# Minibinder substitutions against a glutamyl-tRNA amidotransferase

The target was a glutamyl-tRNA amidotransferase sequence from Alphaproteobacteria, possibly a single domain of the protein.

Target sequence: MSLENKIDLKLTEALKNKEKNIFPTLRLIISAIKDLKISKKVREGYLKDNEVIGILKKMIKQRNDSCEAYKKAGRDDLLNNEKKEIEIINEFLPTQLNENETAKLCEDIVKNTNSNSMKDMGKVMGALKTKHGDILDFSVVNRILKTLLNK

The starting binder had 64 residues, forming two helices joined by a loop.

Starting sequence: LIEELAILKRLYKEFRAFLKSAKDGEYDPEEFEYDSEYFKERFINITEVVEKVLKEEEKKAKKQ

In silico complex, binder last:
Amino acid sequence: MSLENKIDLKLTEALKNKEKNIFPTLRLIISAIKDLKISKKVREGYLKDNEVIGILKKMIKQRNDSCEAYKKAGRDDLLNNEKKEIEIINEFLPTQLNENETAKLCEDIVKNTNSNSMKDMGKVMGALKTKHGDILDFSVVNRILKTLLNK
Amino acid sequence: LIEELAILKRLYKEFRAFLKSAKDGEYDPEEFEYDSEYFKERFINITEVVEKVLKEEEKKAKKQ
């Protein structure tokens, strides 16, 4: 079952059960998926799971930014609202690796691909995306790989 | 102020998608009411935050 299909089913369930605290957020996810389908001219079928994960990560980043702004404004009530939406979106993401776990994967891939310079960056990034793309923060990966490969 | 404008931009895009779905008949009346209240609350809240920031900037400018 695709990730998009799981989200669709959860929205249908939430609407049936009148879960008003969650279905507006789920509908925002579906709307973002629909917008991406229009942009890519996808008429039928589900998006690939990695495309959906990209949408979810973007939505979480936007809400984390809002949390920072609301915290500075002294509006903890608004901060909490954003955190509740983040929790709903997180239900569909696999557990993300921390920085130490990310560094270990990067070191392993660099070793396993016999990579030793920035010319190898594309090869290493491609391998990481293929094997572990759904659990990695690629801004962290990029920083770590620059350290490992920049000789 | 830039951070608050980013929140407003996000809300506008989300609200635009909501309006399009409503125009296309994709909501029953109860669902429409809940989503309408969701956006009303969030626009009121960001407006209050923006007004506070603008008042603080105006007060700072008068002091100089």

The site was mostly helical. Target residues L15, F23, P24 and L28 offered nonpolar surface near K20 and R27, while A69, Y70, A73 and L78 formed another patch. Between them lay the polar Q62, R63, S66, E82 and E85. All structures and binding effects described here were computed, and none was measured.

Each variant was compared with the parent sequence, the best design up to that point. Substituted positions always belong to the binder.

## The polar center and its flanks

The first variant combined R to K at position 10, E to D at position 14 and R to F at position 42. Computed binding went down sharply. The original side chains had formed salt bridges with target E82, R63 and E85, respectively. Shortening two and removing the third's charge may have disrupted this network, but no reliable bound structure emerged to show it.

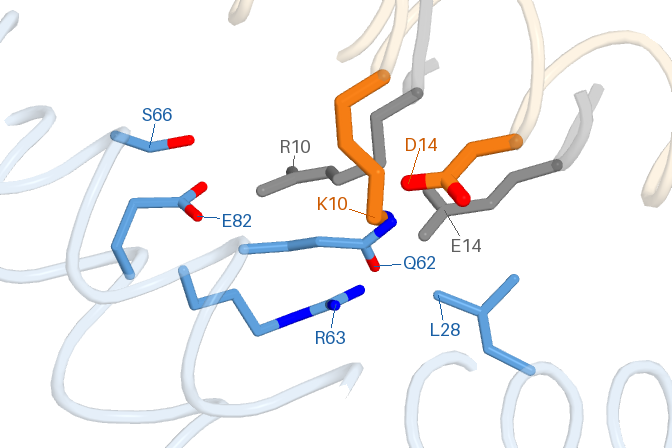
R to K at position 10 and E to D at position 14, laid onto the parent's pose near target Q62, R63, S66 and E82, with old side chains gray, new ones orange and target residues blue. Here and below, any dashes link polar atoms that lie close in one sampled model; the description keeps to bonds found in a majority of the models.

E to Q at position 14, Y to F at position 34 and N to F at position 45 together ranked far lower. In the parent, these positions had paired with target R63, rested against K20 and F23, and touched L78, respectively. The variant could not be placed with confidence, leaving the cause open.

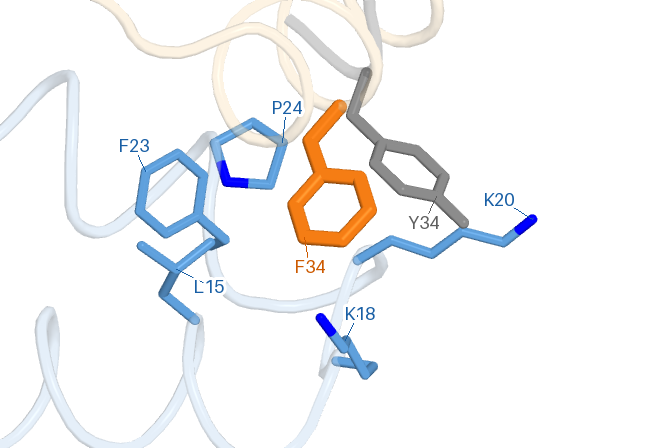
Y to F at position 34, near target K20 and F23.

R to I at position 10, S to A at position 21 and E to H at position 30 were predicted to diminish binding. Binder R10 had lain against target Q62 and R63, hydrogen-bonded to S66 and paired with E82; isoleucine, with no polar group, kept only Q62. Histidine lost the salt bridge to target K18, while position 21 had had little contact to lose.

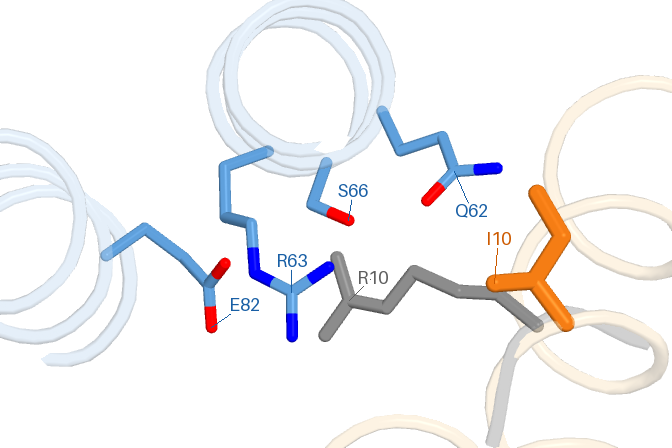
R to I at position 10, with target Q62, R63, S66 and E82.

N to I at position 45 and V to W at position 49 gave a much poorer predicted binder. Isoleucine still touched target L78, and tryptophan added A69 to valine's contacts with Y70 and A73. However, binder E48 lost its salt bridge to target R75, suggesting that the large ring was awkward to accommodate.

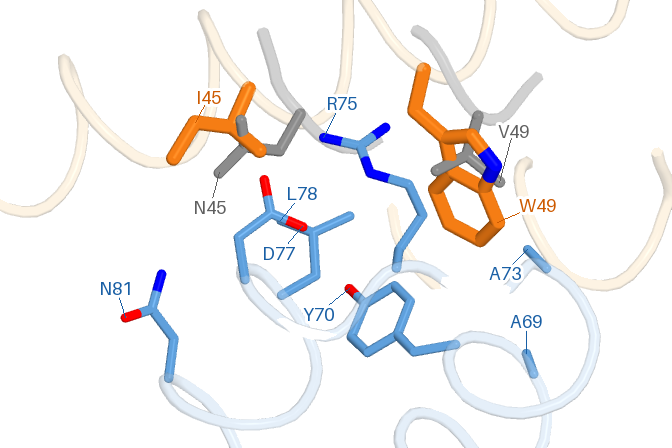
V to W at position 49 and N to I at position 45, beside target A69, Y70, A73 and L78.

With E to D at position 30, Y to H at position 38 and R to F at position 42, computed binding fell steeply and the binder shifted. Aspartate preserved the pairing with target K18. Histidine kept P24 but lost tyrosine's contacts with L28 and E85, and phenylalanine could not replace the salt bridge to E85. Losing both links to that carboxylate plausibly loosened the second helix.

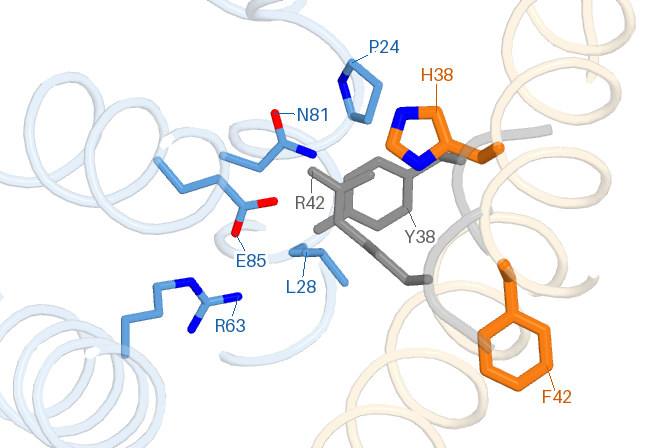
Y to H at position 38 and R to F at position 42, near target P24, L28 and E85.

## Around target P24 and the acidic pair

D to M at position 35 and R to K at position 42 were expected to enhance affinity, and this variant became the parent sequence. Methionine traded a salt bridge with target R27 for packing against F23, P24, R27 and L28, a largely nonpolar surface suited to its flexible chain. Lysine paired with both E82 and E85, where arginine had reached only E85. Either could explain the gain.

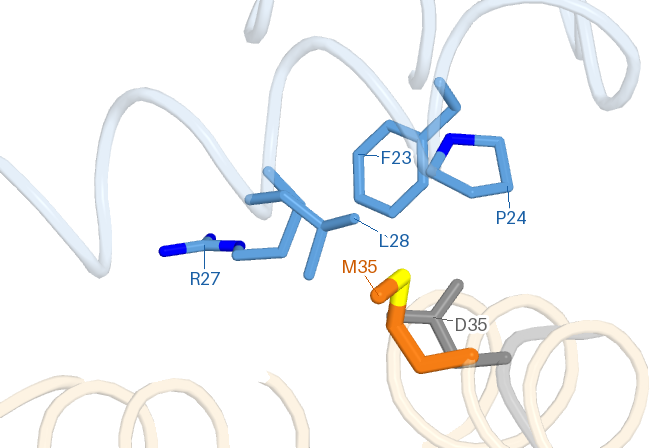
D to M at position 35, with target F23, P24, R27 and L28.

R to A at position 10, E to K at position 14 and K to Y at position 42 ranked far below the new parent. The binder moved, and alanine touched target S66 and Y70 without arginine's polar bonds. The new lysine reached E82 and E85 but put a positive charge beside R63, formerly glutamate's partner. Tyrosine offered the acidic pair hydrogen bonds in place of salt bridges.

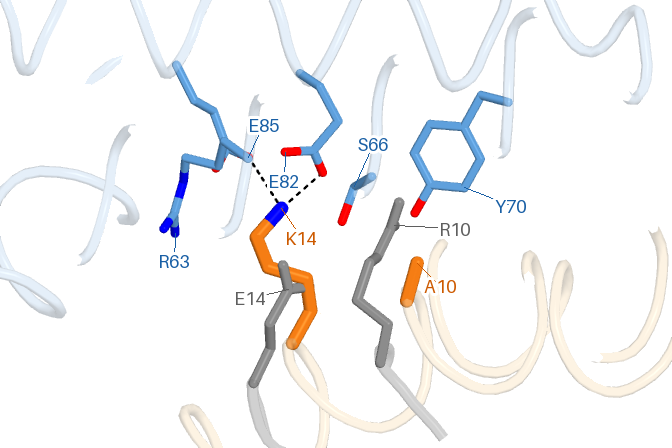
R to A at position 10 and E to K at position 14, with the old binder laid onto the new pose near target R63, S66, Y70, E82 and E85.

E to L at position 3, I to Y at position 7 and K to R at position 20 were expected to reduce affinity. Leucine gained packing on target D65 and E68, tyrosine retained S66 and Y70, and arginine paired with D35. Binder R10, however, lost its salt bridge to target E82, perhaps displaced by the bulkier neighbor at position 7.

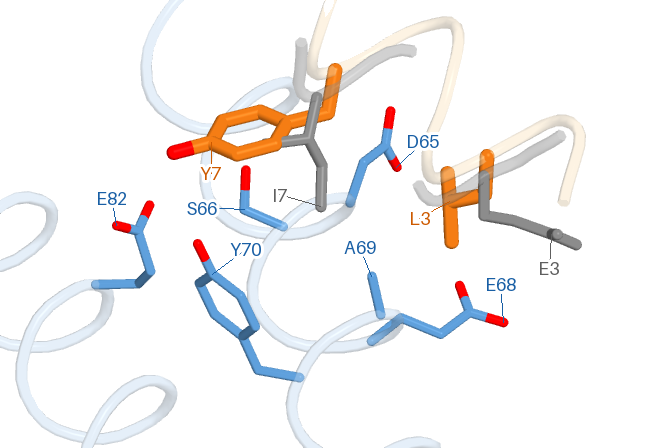
I to Y at position 7 and E to L at position 3, near target D65, S66, E68 and Y70.

Y to E at position 34, K to E at position 59 and A to L at position 61 yielded a better predicted binder, which was carried forward. Glutamate gave up tyrosine's contact with target L15 but stayed against K20 and F23, adding a salt bridge to K20. Charge matching was a plausible explanation, though indirect effects from positions 59 and 61, both off the interface, remained possible.

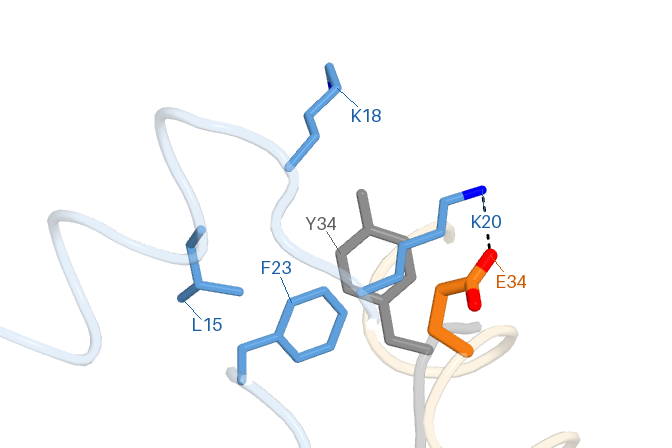
Y to E at position 34, with target L15, K20 and F23.

## Packing along both helices

Computed binding went down with I to V at position 7 and R to H at position 10. Valine kept target S66 but no longer reached Y70. Histidine retained only Q62, apparently too short to reproduce arginine's bonds to S66 and E82.

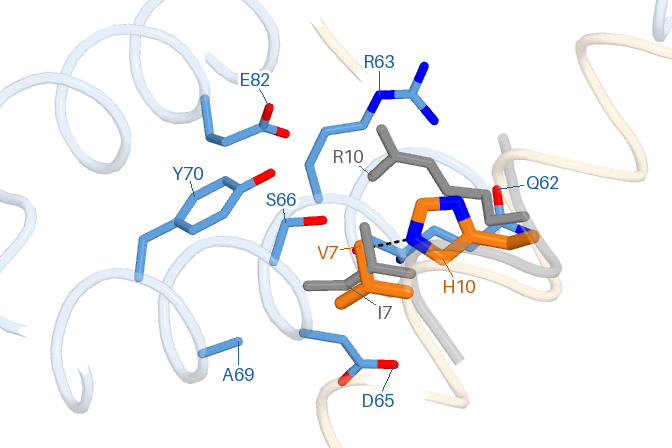
R to H at position 10 and I to V at position 7, beside target Q62, S66, Y70 and E82.

M to L at position 35 with I to F at position 46 also ranked lower. Leucine touched target P24 and R27, as methionine did in this parent. Phenylalanine lost a marginal contact with Y70, and a backbone hydrogen bond between binder E26 and target R27 disappeared. These small differences did not clearly explain the result.

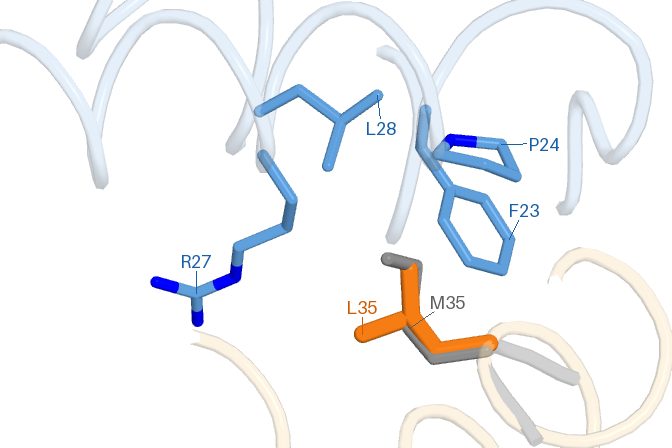
M to L at position 35, near target P24 and R27.

Y to H at position 38 and V to L at position 49 were predicted to diminish binding. Leucine preserved valine's contact with target Y70. Histidine again reached only P24, so the loss of tyrosine's L28 packing and E85 hydrogen bond was the likelier cause.

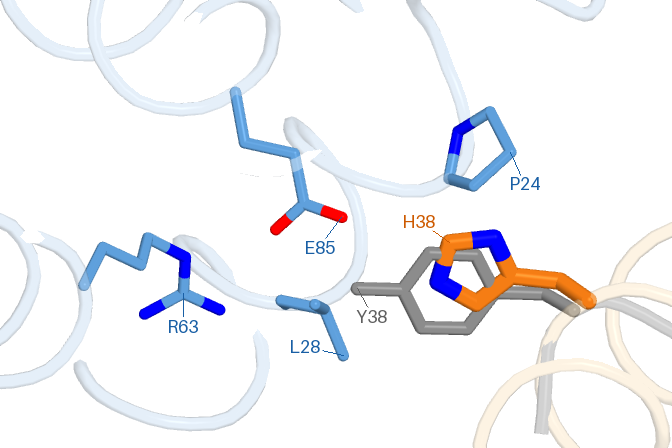
Y to H at position 38, with target P24, L28 and E85.

E to I at position 14, F to Y at position 39 and K to I at position 52 left computed binding about level. Position 14 lost target L28 and R63, and position 39 drew back from L28. At position 52, packing on A73 and R75 replaced a hydrogen bond to the A73 backbone. Gains and losses may have cancelled, and the parent was retained.

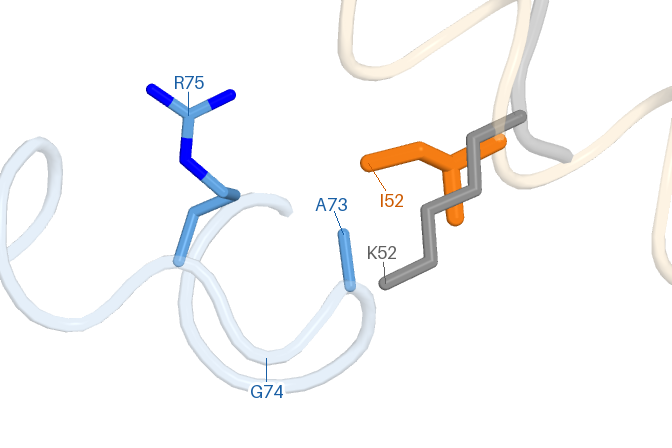
K to I at position 52, beside target A73 and R75.

Y to R at position 38 and K to A at position 42 were expected to reduce affinity greatly. No dependable bound structure was obtained. The substitutions removed both side chains that had engaged target E85, along with aromatic packing on P24 and L28, and arginine apparently could not compensate.

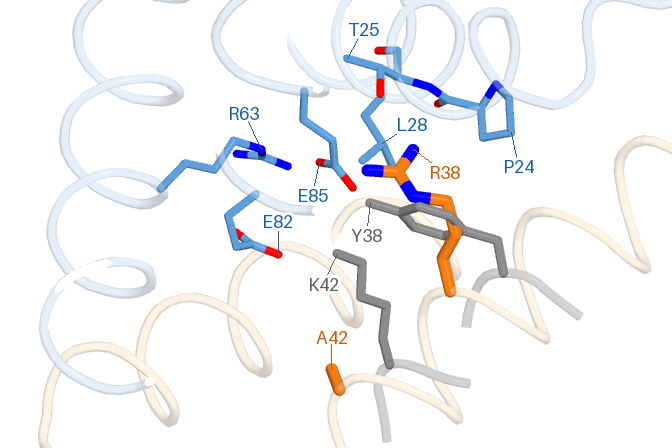
Y to R at position 38 and K to A at position 42, laid onto the parent's pose near target P24, L28, E82 and E85.

## The N-terminal end and the periphery

E to L at position 3, I to T at position 7 and Y to L at position 12 were predicted to boost binding, giving the next parent sequence. Leucine 3 lay against target D65 and E68, where glutamate had only grazed A69. Threonine gave up Y70 but hydrogen-bonded to S66, while binder I46 came to rest on target Y70. Position 12 stayed off the interface. Since leucine 3 had also appeared in a lower-ranked variant, its value could not be separated from that of its companions.

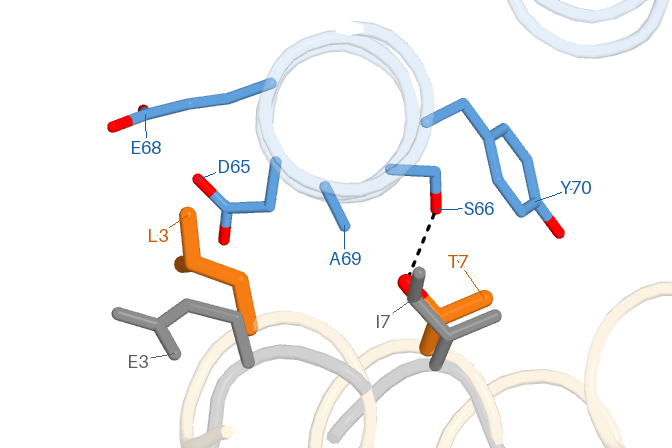
I to T at position 7 and E to L at position 3, with target D65, S66, E68 and Y70.

E to A at position 4, E to D at position 26 and N to E at position 45 made a poorer predicted binder. Aspartate kept the salt bridge to target K34, and glutamate still touched L78. Alanine barely reached A69, and binder I46 lost target Y70. Thinner packing may have contributed, though the contacts gave no clear answer.

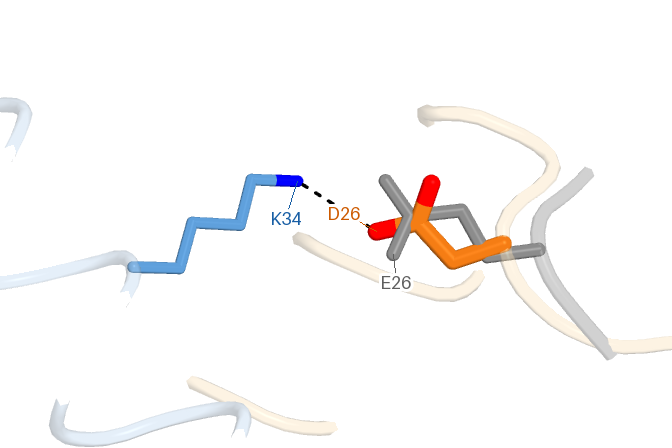
E to D at position 26, beside target K34.

L to Q at position 3, Y to V at position 38 and F to I at position 39 ranked lower. Glutamine exchanged packing on target D65 and E68 for a hydrogen bond to E68, and isoleucine lost a faint L28 contact. Valine kept only P24, consistent with position 38 needing tyrosine's reach and hydroxyl.

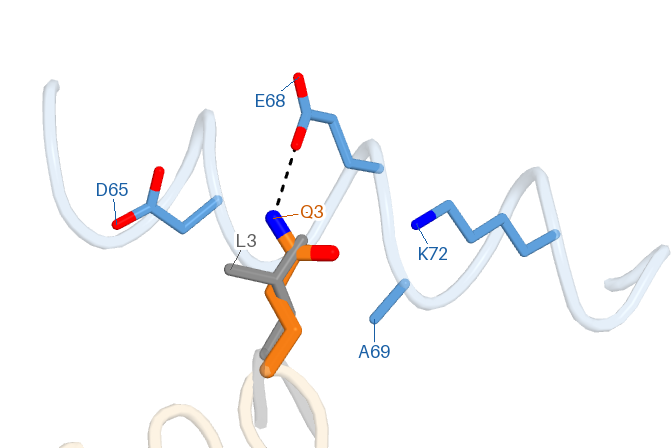
L to Q at position 3, near target D65 and E68.

E to D at position 31 and I to A at position 46 made little difference to predicted affinity, so the parent stayed. Aspartate lost target L15 but kept the salt bridge to R27, and alanine barely reached Y70. Both packing contacts therefore seemed dispensable here.

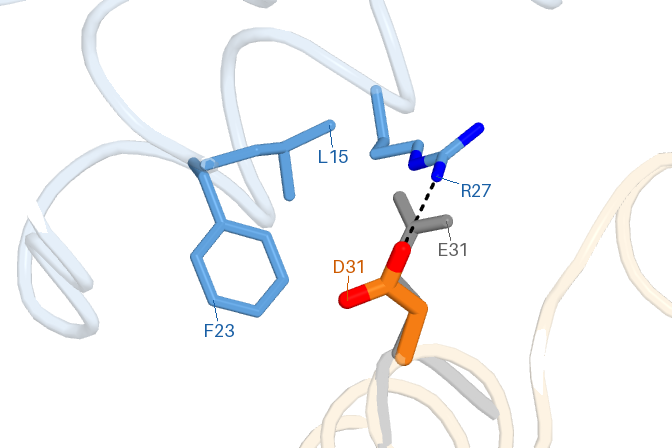
E to D at position 31, with target L15, F23 and R27.

## The whole interface

The best design carried L3, T7, L12, E34, M35, K42, E59 and L61. It ranked far above the start and had a confidently predicted interface.

Final sequence: LILELATLKRLLKEFRAFLKSAKDGEYDPEEFEEMSEYFKEKFINITEVVEKVLKEEEEKLKKQ

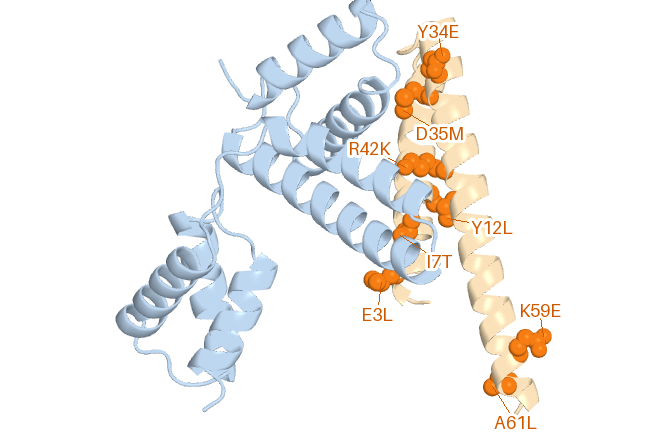
The final complex, with the target pale blue, the binder pale orange and side chains differing from the start as orange spheres.

Because substitutions came in groups, preferences at single positions remained inferences. The predictions favored a core of arginine at binder position 10 for target S66 and E82, tyrosine at 38 for P24, L28 and E85, and lysine at 42 for E82 and E85. Every variant replacing R10 or Y38, or removing the positive charge at 42, ranked lower.

Around that core, they favored methionine at binder position 35 against target P24 and R27, and acidic side chains at 31 and 34 for R27 and K20. Small, polar threonine at 7 suited target S66, accompanied by leucine at 3. Binder E14 paired with target R63, although one variant lost that bridge without a net cost.

The predictions argued against large rings at binder positions 7, 42 and 49, and against a positive charge at 14. Added contacts did not ensure better computed binding when existing salt bridges were lost.